A binder to this site on a nucleotidyltransferase domain-containing protein from Bacteroidota faced a mixed chemical problem. It had to cover exposed nonpolar side chains on helices and a strand while accommodating the charged groups between them, which are costly to take out of water without a partner.

The target sequence was: MLDLHPDHRAEVRRILAERVPGAKAWAFGSRAKGTARRFSDLDLAIDAGSELDLATLADLRHAFQESDLPMSVDLLDLRAVRPPFRRRVQQEQVPI

The starting binder was a nanobody (VHH): QVQLVETGGGLVQAGGSLRLSCAASGNTRNIYEMGWFRQAPGKQRELVAAIRKDGSTNYADSVKGRFTISRDNTKGSVYLQMNSLKPEDTAVYYCAAAALDPYGLVKQYWGRGTQVTVSS

In silico complex, binder last:
């Protein structure tokens, strides 16, 4: 179901474990629906138990930018989005 | 598109004060947190202070009690009042903002920075 190379999945999981320990994450969008191309963005939904603060967001973006991942990572904070949009994402999301 | 412009940096003696301002322009209505980072030469950029729409704040331990962040929600401006400045506060100070785009994705924006120099 998840259209993401296992090595890339492992790198995403490593970064999340280091920067937002205990957070839950899912893919959504094209990689969750099986319509992704090689360099399609990774749409990543995160639930850290509370809204991601500015410092954590900076750390995550820096870590993804410095990683060997070949695609851009788009972050969606499940705690920050409006409920109707959150529900739409949750209908299609796949655990990462 | 959000643009952030910092002002108020400069040279000040230890023990002195400065007030930094950050003006946000563009699509600013979905900004949910703004704040200040700083970077000294050879060091990693670090959070100084941040403020959310609801007024809640977060400060680095090294600046608690000396720096105060505030926000003018009507203008979308953020301010950093820096008192009791120390030479260790010398750095480039960057304004940053976190916002949701129309699709709900988190976007982060950075200003170009303003130099603060505290002489002993």
């Amino acid at each position: 179901m998840l259209d993401l190379h296992p090595d890339h999945r492992a790198e995403v999981r490593r970064i999340l474990a280091e920067r937002v320990p205990g957070a839950k994450a899912w893919a959504f969008g094209s990689r969750a629906k099986g319509t992704a191309r090689r360099f399609s963005d990774l749409d990543l939904a995160i639930d850290a138990g509370s809204e991601l603060d500015l410092a954590t967001l900076a750390d995550l973006r820096h870590a993804f930018q410095e990683s060997d991942l070949p695609m851009s990572v788009d972050l969606l904070d499940l705690r920050a989005v409006r409920p109707p949009f959150r529900r739409r994402v949750q209908q299609e999301q796949v655990p990462i | 598109q959000v643009q952030l412009v910092e002002t108020g940096g400069g040279l000040v003696q230890a023990g002195g004060s400065l007030r930094l301002s950050c003006a946000a322009s563009g699509n600013t209505r979905n900004i949910y947190e703004m704040g200040w980072f700083r970077q000294a030469p050879g060091k990693q950029r670090e959070l100084v202070a941040a403020i959310r729409k609801d007024g809640s704040t977060n400060y680095a331990d090294s600046v608690k009690g000396r720096f105060t962040i505030s926000r003018d929600n009507t203008k979308g401006s953020v301010y950093l009042q820096m008192n009791s400045l120390k030479p260790e506060d010398t750095a480039v100070y960057y304004c940053a903002a976190a916002a949701l785009d129309p699709y709900g994705l988190v976007k982060q924006y950075w200003g170009r920075g303003t130099q603060v120099t505290v002489s002993s």

All structures and outcomes described here were a computational view of the interface, not laboratory measurements. Numbering ran sequentially along each chain rather than by an antibody scheme.

Initially, binder E33 in CDR1, framework residues F37, L47 and W110, and A96 and Q108 in CDR3 gathered around target residues D53 to A58. Also in CDR3, V106 made a backbone hydrogen bond with target L75, and L105 lay against the flanking D74 and L76. Each variant was compared with the baseline, the best design up to that point.

## Position 98

A to L at position 98 gave what was likely a poorer binder than the baseline. The CDR3 alanine had only grazed target L54 and L57, whereas leucine packed against both and against D53. However, binder V106 and Q108 lost their packing on target L57, suggesting that the larger side chain displaced useful neighbours.

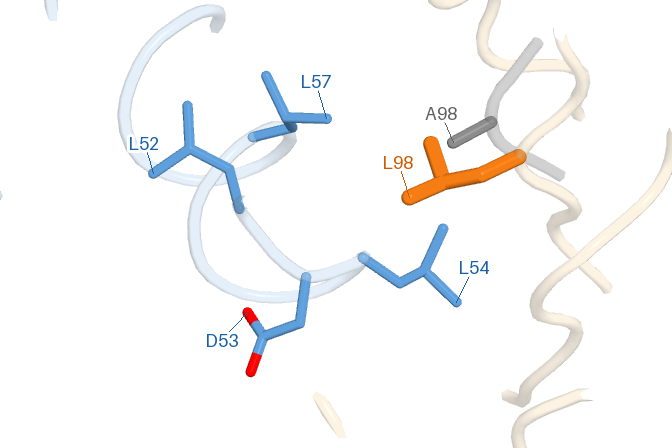
A to L at position 98, with the old side chain gray, the new one orange, and target L52, D53, L54 and L57 blue. Only one of the repeated predictions is pictured each time, with dashes for its possible hydrogen bonds; a bond that most other predictions lack is treated as absent in the text.

## Glycine at position 52

The variant with R to G at position 52 was predicted to bind less well. This CDR2 arginine had formed a salt bridge with target E51, and glycine kept no steady contact. Losing the charge pair was a plausible cause.

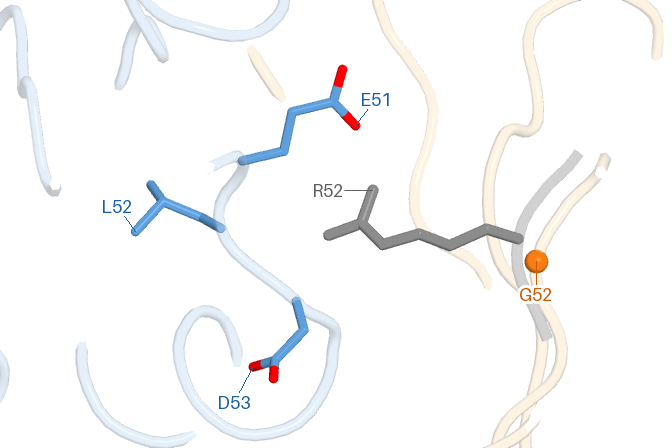
R to G at position 52, with target E51, L52 and D53.

## Positions 32, 35, 100 and 103

If tested, a variant combining Y to K at position 32, G to V at 35, L to T at 100 and Y to F at 103 would be expected to fall far behind the baseline. Binder L100 had rested on target A80, while the other three residues made only glancing contact. No reliable complex emerged, so no single replacement could be blamed.

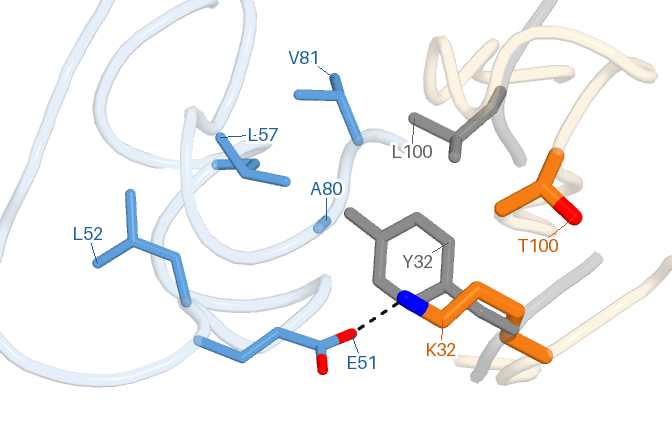
Y to K at position 32 and L to T at 100, with target E51, L52, L57, A80 and V81.

## Tyrosine at position 52

R to Y at position 52 yielded a much poorer predicted binder. A neutral ring could not reproduce the salt bridge to target E51, but neither could glycine, which had cost less. Bulk may have added to the penalty, although the binder's placement was too uncertain to tell.

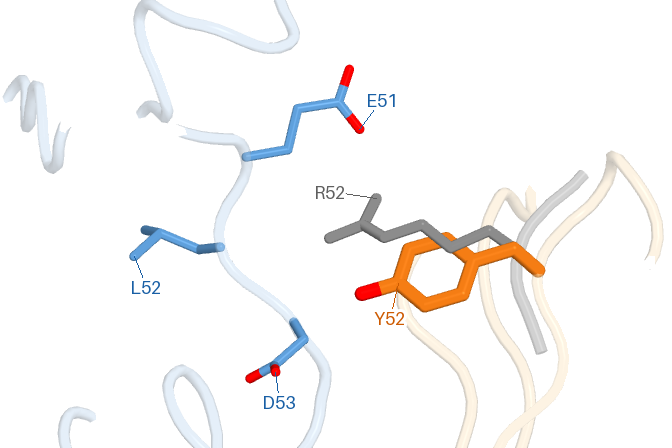
R to Y at position 52, with target E51, L52 and D53.

## Positions 52, 58, 104 and 106

With R to H at position 52, N to E at 58, G to A at 104 and V to F at 106, modelled binding was far worse. Binder V106 had sat against target L57 and D77, with its backbone hydrogen-bonded to R61 and L75. Phenylalanine may have crowded this spot, but the salt-bridging arginine was also gone, and there was no dependable structure to separate the effects.

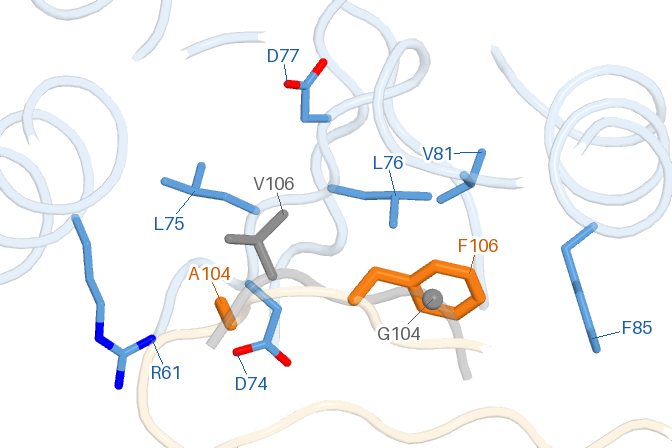
V to F at position 106 and G to A at 104, with target R61, D74 to D77, V81 and F85.

## Arginine at position 107

K to R at position 107 was expected to come out level with the baseline. The CDR3 lysine had only brushed target R61 and D74, while arginine formed a salt bridge with D74. The added contact brought no clear benefit, and lysine was retained.

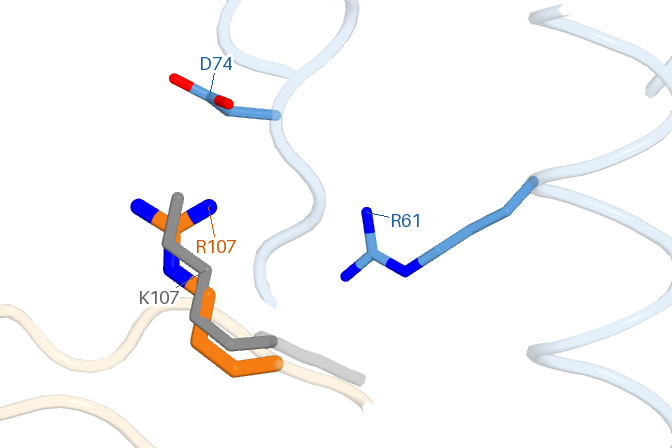
K to R at position 107, with target R61 and D74.

## Tyrosine at position 107

K to Y at position 107 produced a far weaker binder in the prediction, with no well-defined binding mode. Since arginine had been tolerated, this position appeared to prefer a flexible, positive side chain near target D74.

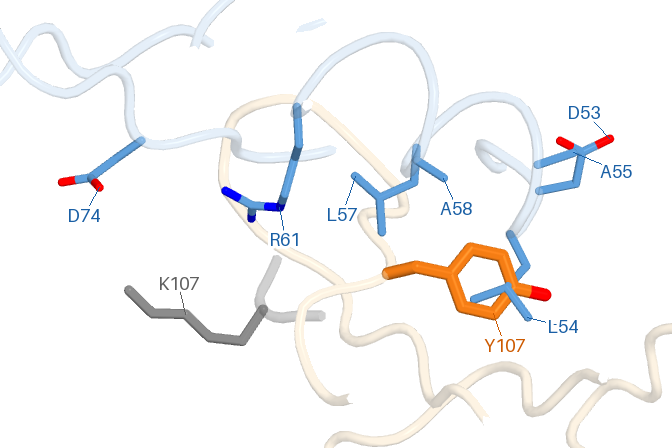
K to Y at position 107, laid onto the earlier design's pose, with target residues including R61 and D74.

## Position 33

The variant with E to G at position 33 was computed to bind worse. Glutamate had packed against target D53 and L54 and hydrogen-bonded to the L54 backbone, whereas glycine scarcely reached L54. Carboxylates suit the exposed backbone amides at the start of a helix, which may explain the loss.

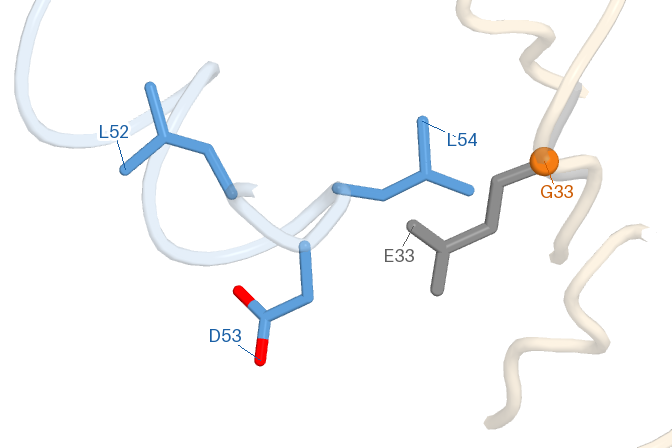
E to G at position 33, with target L52, D53 and L54.

## Position 104

G to L at position 104 was expected to come out ahead, and this variant became the baseline. Glycine had only skimmed target L76, V81 and F85, but leucine settled against V81 and F85. Covering these nonpolar side chains apparently outweighed the loss of packing between binder L100 and target A80.

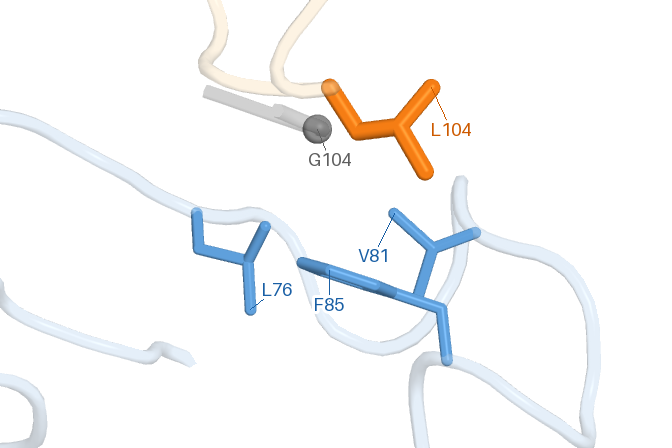
G to L at position 104, with target L76, V81 and F85.

## Positions 35, 100, 103 and 104

G to T at position 35, L to Y at 100, Y to D at 103 and L to F at 104 together gave a much poorer predicted binder. It could not be placed with confidence. Phenylalanine may have fitted target V81 and F85 less well than leucine, or aspartate may have been unfavorable near F85, but neither effect was isolated.

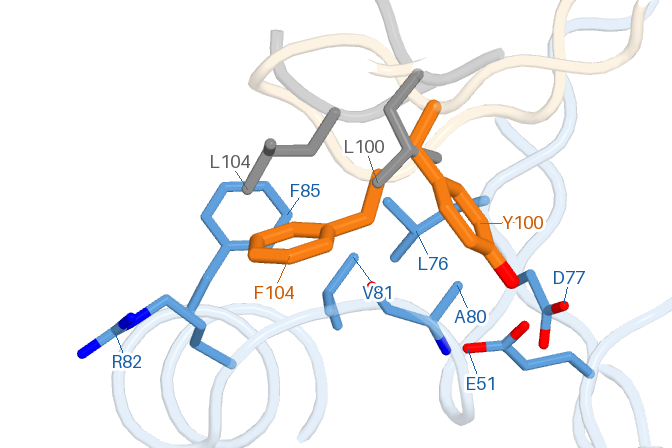
L to F at position 104 and L to Y at 100, laid onto the earlier design's pose, with target residues including A80, V81 and F85.

## Position 98 in the L104 background

A to L at position 98 was again predicted to weaken binding. Leucine packed against target L54 and L57, this time without any loss of neighbouring contacts. The contacts therefore did not explain the result, and displacement could not be the whole reason for the preference for alanine.

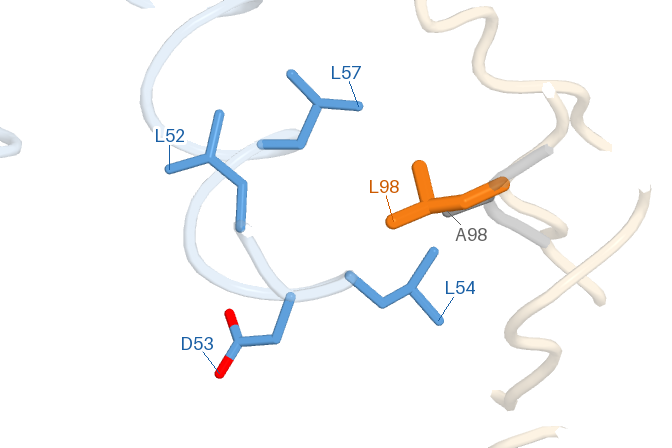
A to L at position 98, with target L52, D53, L54 and L57.

## Position 97

If tested, A to S at position 97 would be expected to match the baseline. Both small side chains lay at the margin of target L54. Binder A96 lost its packing on that residue at no evident cost, and the replacement was not carried forward.

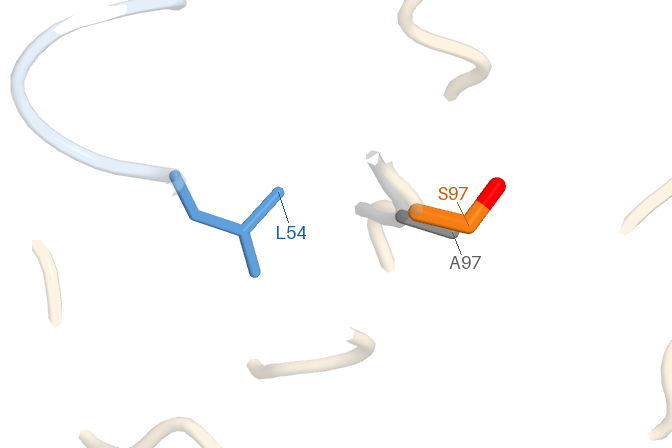
A to S at position 97, with target L54.

## Position 108

Q to V at position 108 gave a better predicted binder and was adopted. In the baseline, glutamine had hydrogen-bonded to the backbone of target L54 and A58 and packed against L54, L57 and A58. Valine kept only the packing on L54 and L57, while binder V106 gained packing on target L75. A compact nonpolar group seemed to suit these leucines well enough to offset the lost hydrogen bonds.

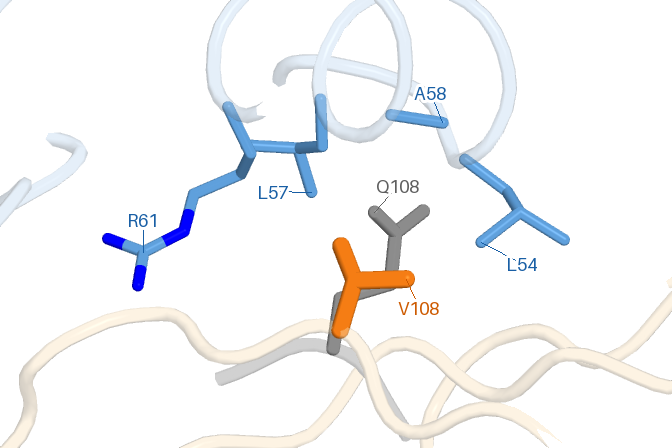
Q to V at position 108, with target L54, L57, A58 and R61.

## Positions 32, 52, 107 and 108

The variant with Y to F at position 32, R to Q at 52, K to L at 107 and V to A at 108 was modelled to bind far worse. By this stage, the baseline's K107 formed a salt bridge with target D74, whereas its R52 merely grazed target D53. Removing the lysine's charge and shortening the valine were plausible causes, though no trustworthy complex was obtained.

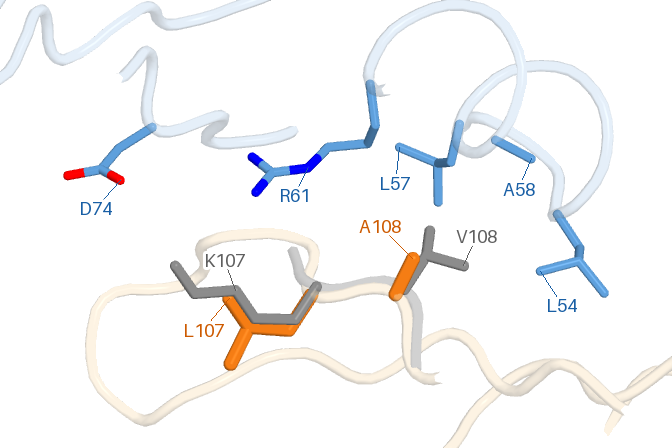
V to A at position 108 and K to L at 107, laid onto the earlier design's pose, with target L54, L57, A58, R61 and D74.

## Positions 32, 98, 105 and 107

Y to H at position 32, A to G at 98, L to D at 105 and K to L at 107 were together expected to leave the binder far behind. Binder L105 had lain against target D74 and L76. An aspartate there, with the adjacent lysine gone, may have repelled D74, but the binding geometry was unresolved.

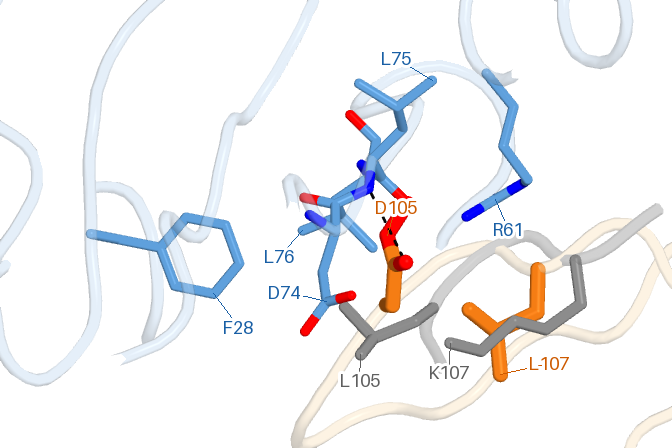
L to D at position 105 and K to L at 107, with target F28, R61, D74, L75 and L76.

## Positions 52, 103, 105 and 106

R to K at position 52, Y to H at 103, L to F at 105 and V to A at 106 yielded a better predicted binder, and all four entered the baseline. Binder F105 kept leucine's contacts with target D74 and L76 and extended to F28, D43 and L75. Binder A106 gave up packing on target L75, but retained the backbone hydrogen bond to it and the contact with L57, and its backbone also bonded to R61.

Elsewhere, binder A98 gained packing on target L54, as did binder V108 on target A58. Binder K52 had no steady contact, and H103, like tyrosine, hardly met target F85. The broad aromatic contact was an attractive explanation, but no variant tested it alone.

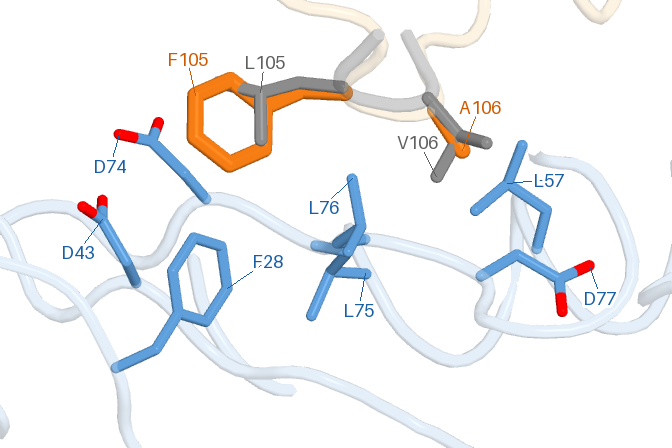
L to F at position 105 and V to A at 106, with target F28, D43, L57 and D74 to D77.

## Positions 35, 96, 100 and 106

With G to Y at position 35, A to L at 96, L to M at 100 and A to I at 106, computed binding was far worse. No convincing arrangement was found. Binder G35 and A96 had faced target L54, and binder A106 had adjoined the target strand, so enlarging all three may have prevented close approach.

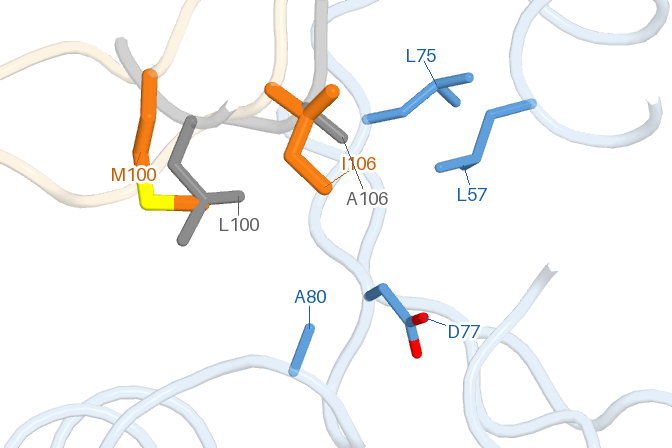
A to I at position 106 and L to M at 100, with target L57, L75, D77 and A80.

## The resulting design

The best design overall carried K52, H103, L104, F105, A106 and V108. It had a confidently modelled interface and was predicted to bind far better than the starting nanobody.

Its sequence was: QVQLVETGGGLVQAGGSLRLSCAASGNTRNIYEMGWFRQAPGKQRELVAAIKKDGSTNYADSVKGRFTISRDNTKGSVYLQMNSLKPEDTAVYYCAAAALDPHLFAKVYWGRGTQVTVSS

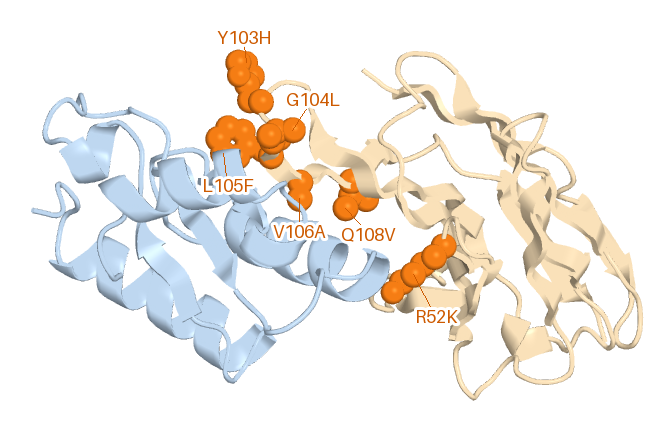
The final complex, with the target pale blue, the binder pale orange and the side chains that differ from the start as orange spheres.

The predictions favored a largely nonpolar CDR3 stretch: leucine at position 104 against target V81 and F85, phenylalanine at 105 across target F28, D43 and D74 to L76, and valine at 108 against target L54, L57 and A58. Position 106 suited a compact residue whose backbone paired with target L75, although its alanine and the phenylalanine at 105 were supported only as part of a group. The favored polar features were a positive side chain at 107 near target D74 and glutamate at 33 on the target L54 backbone. Binder F37, L47 and W110 also covered the helix but were never varied.

The predictions argued against leucine at position 98, an uncharged residue at 107, and glycine or tyrosine at 52 in the starting context. Less certainly, because the evidence came from combined replacements, they also disfavored an acid at 105 and added bulk at 35, 96 or 106.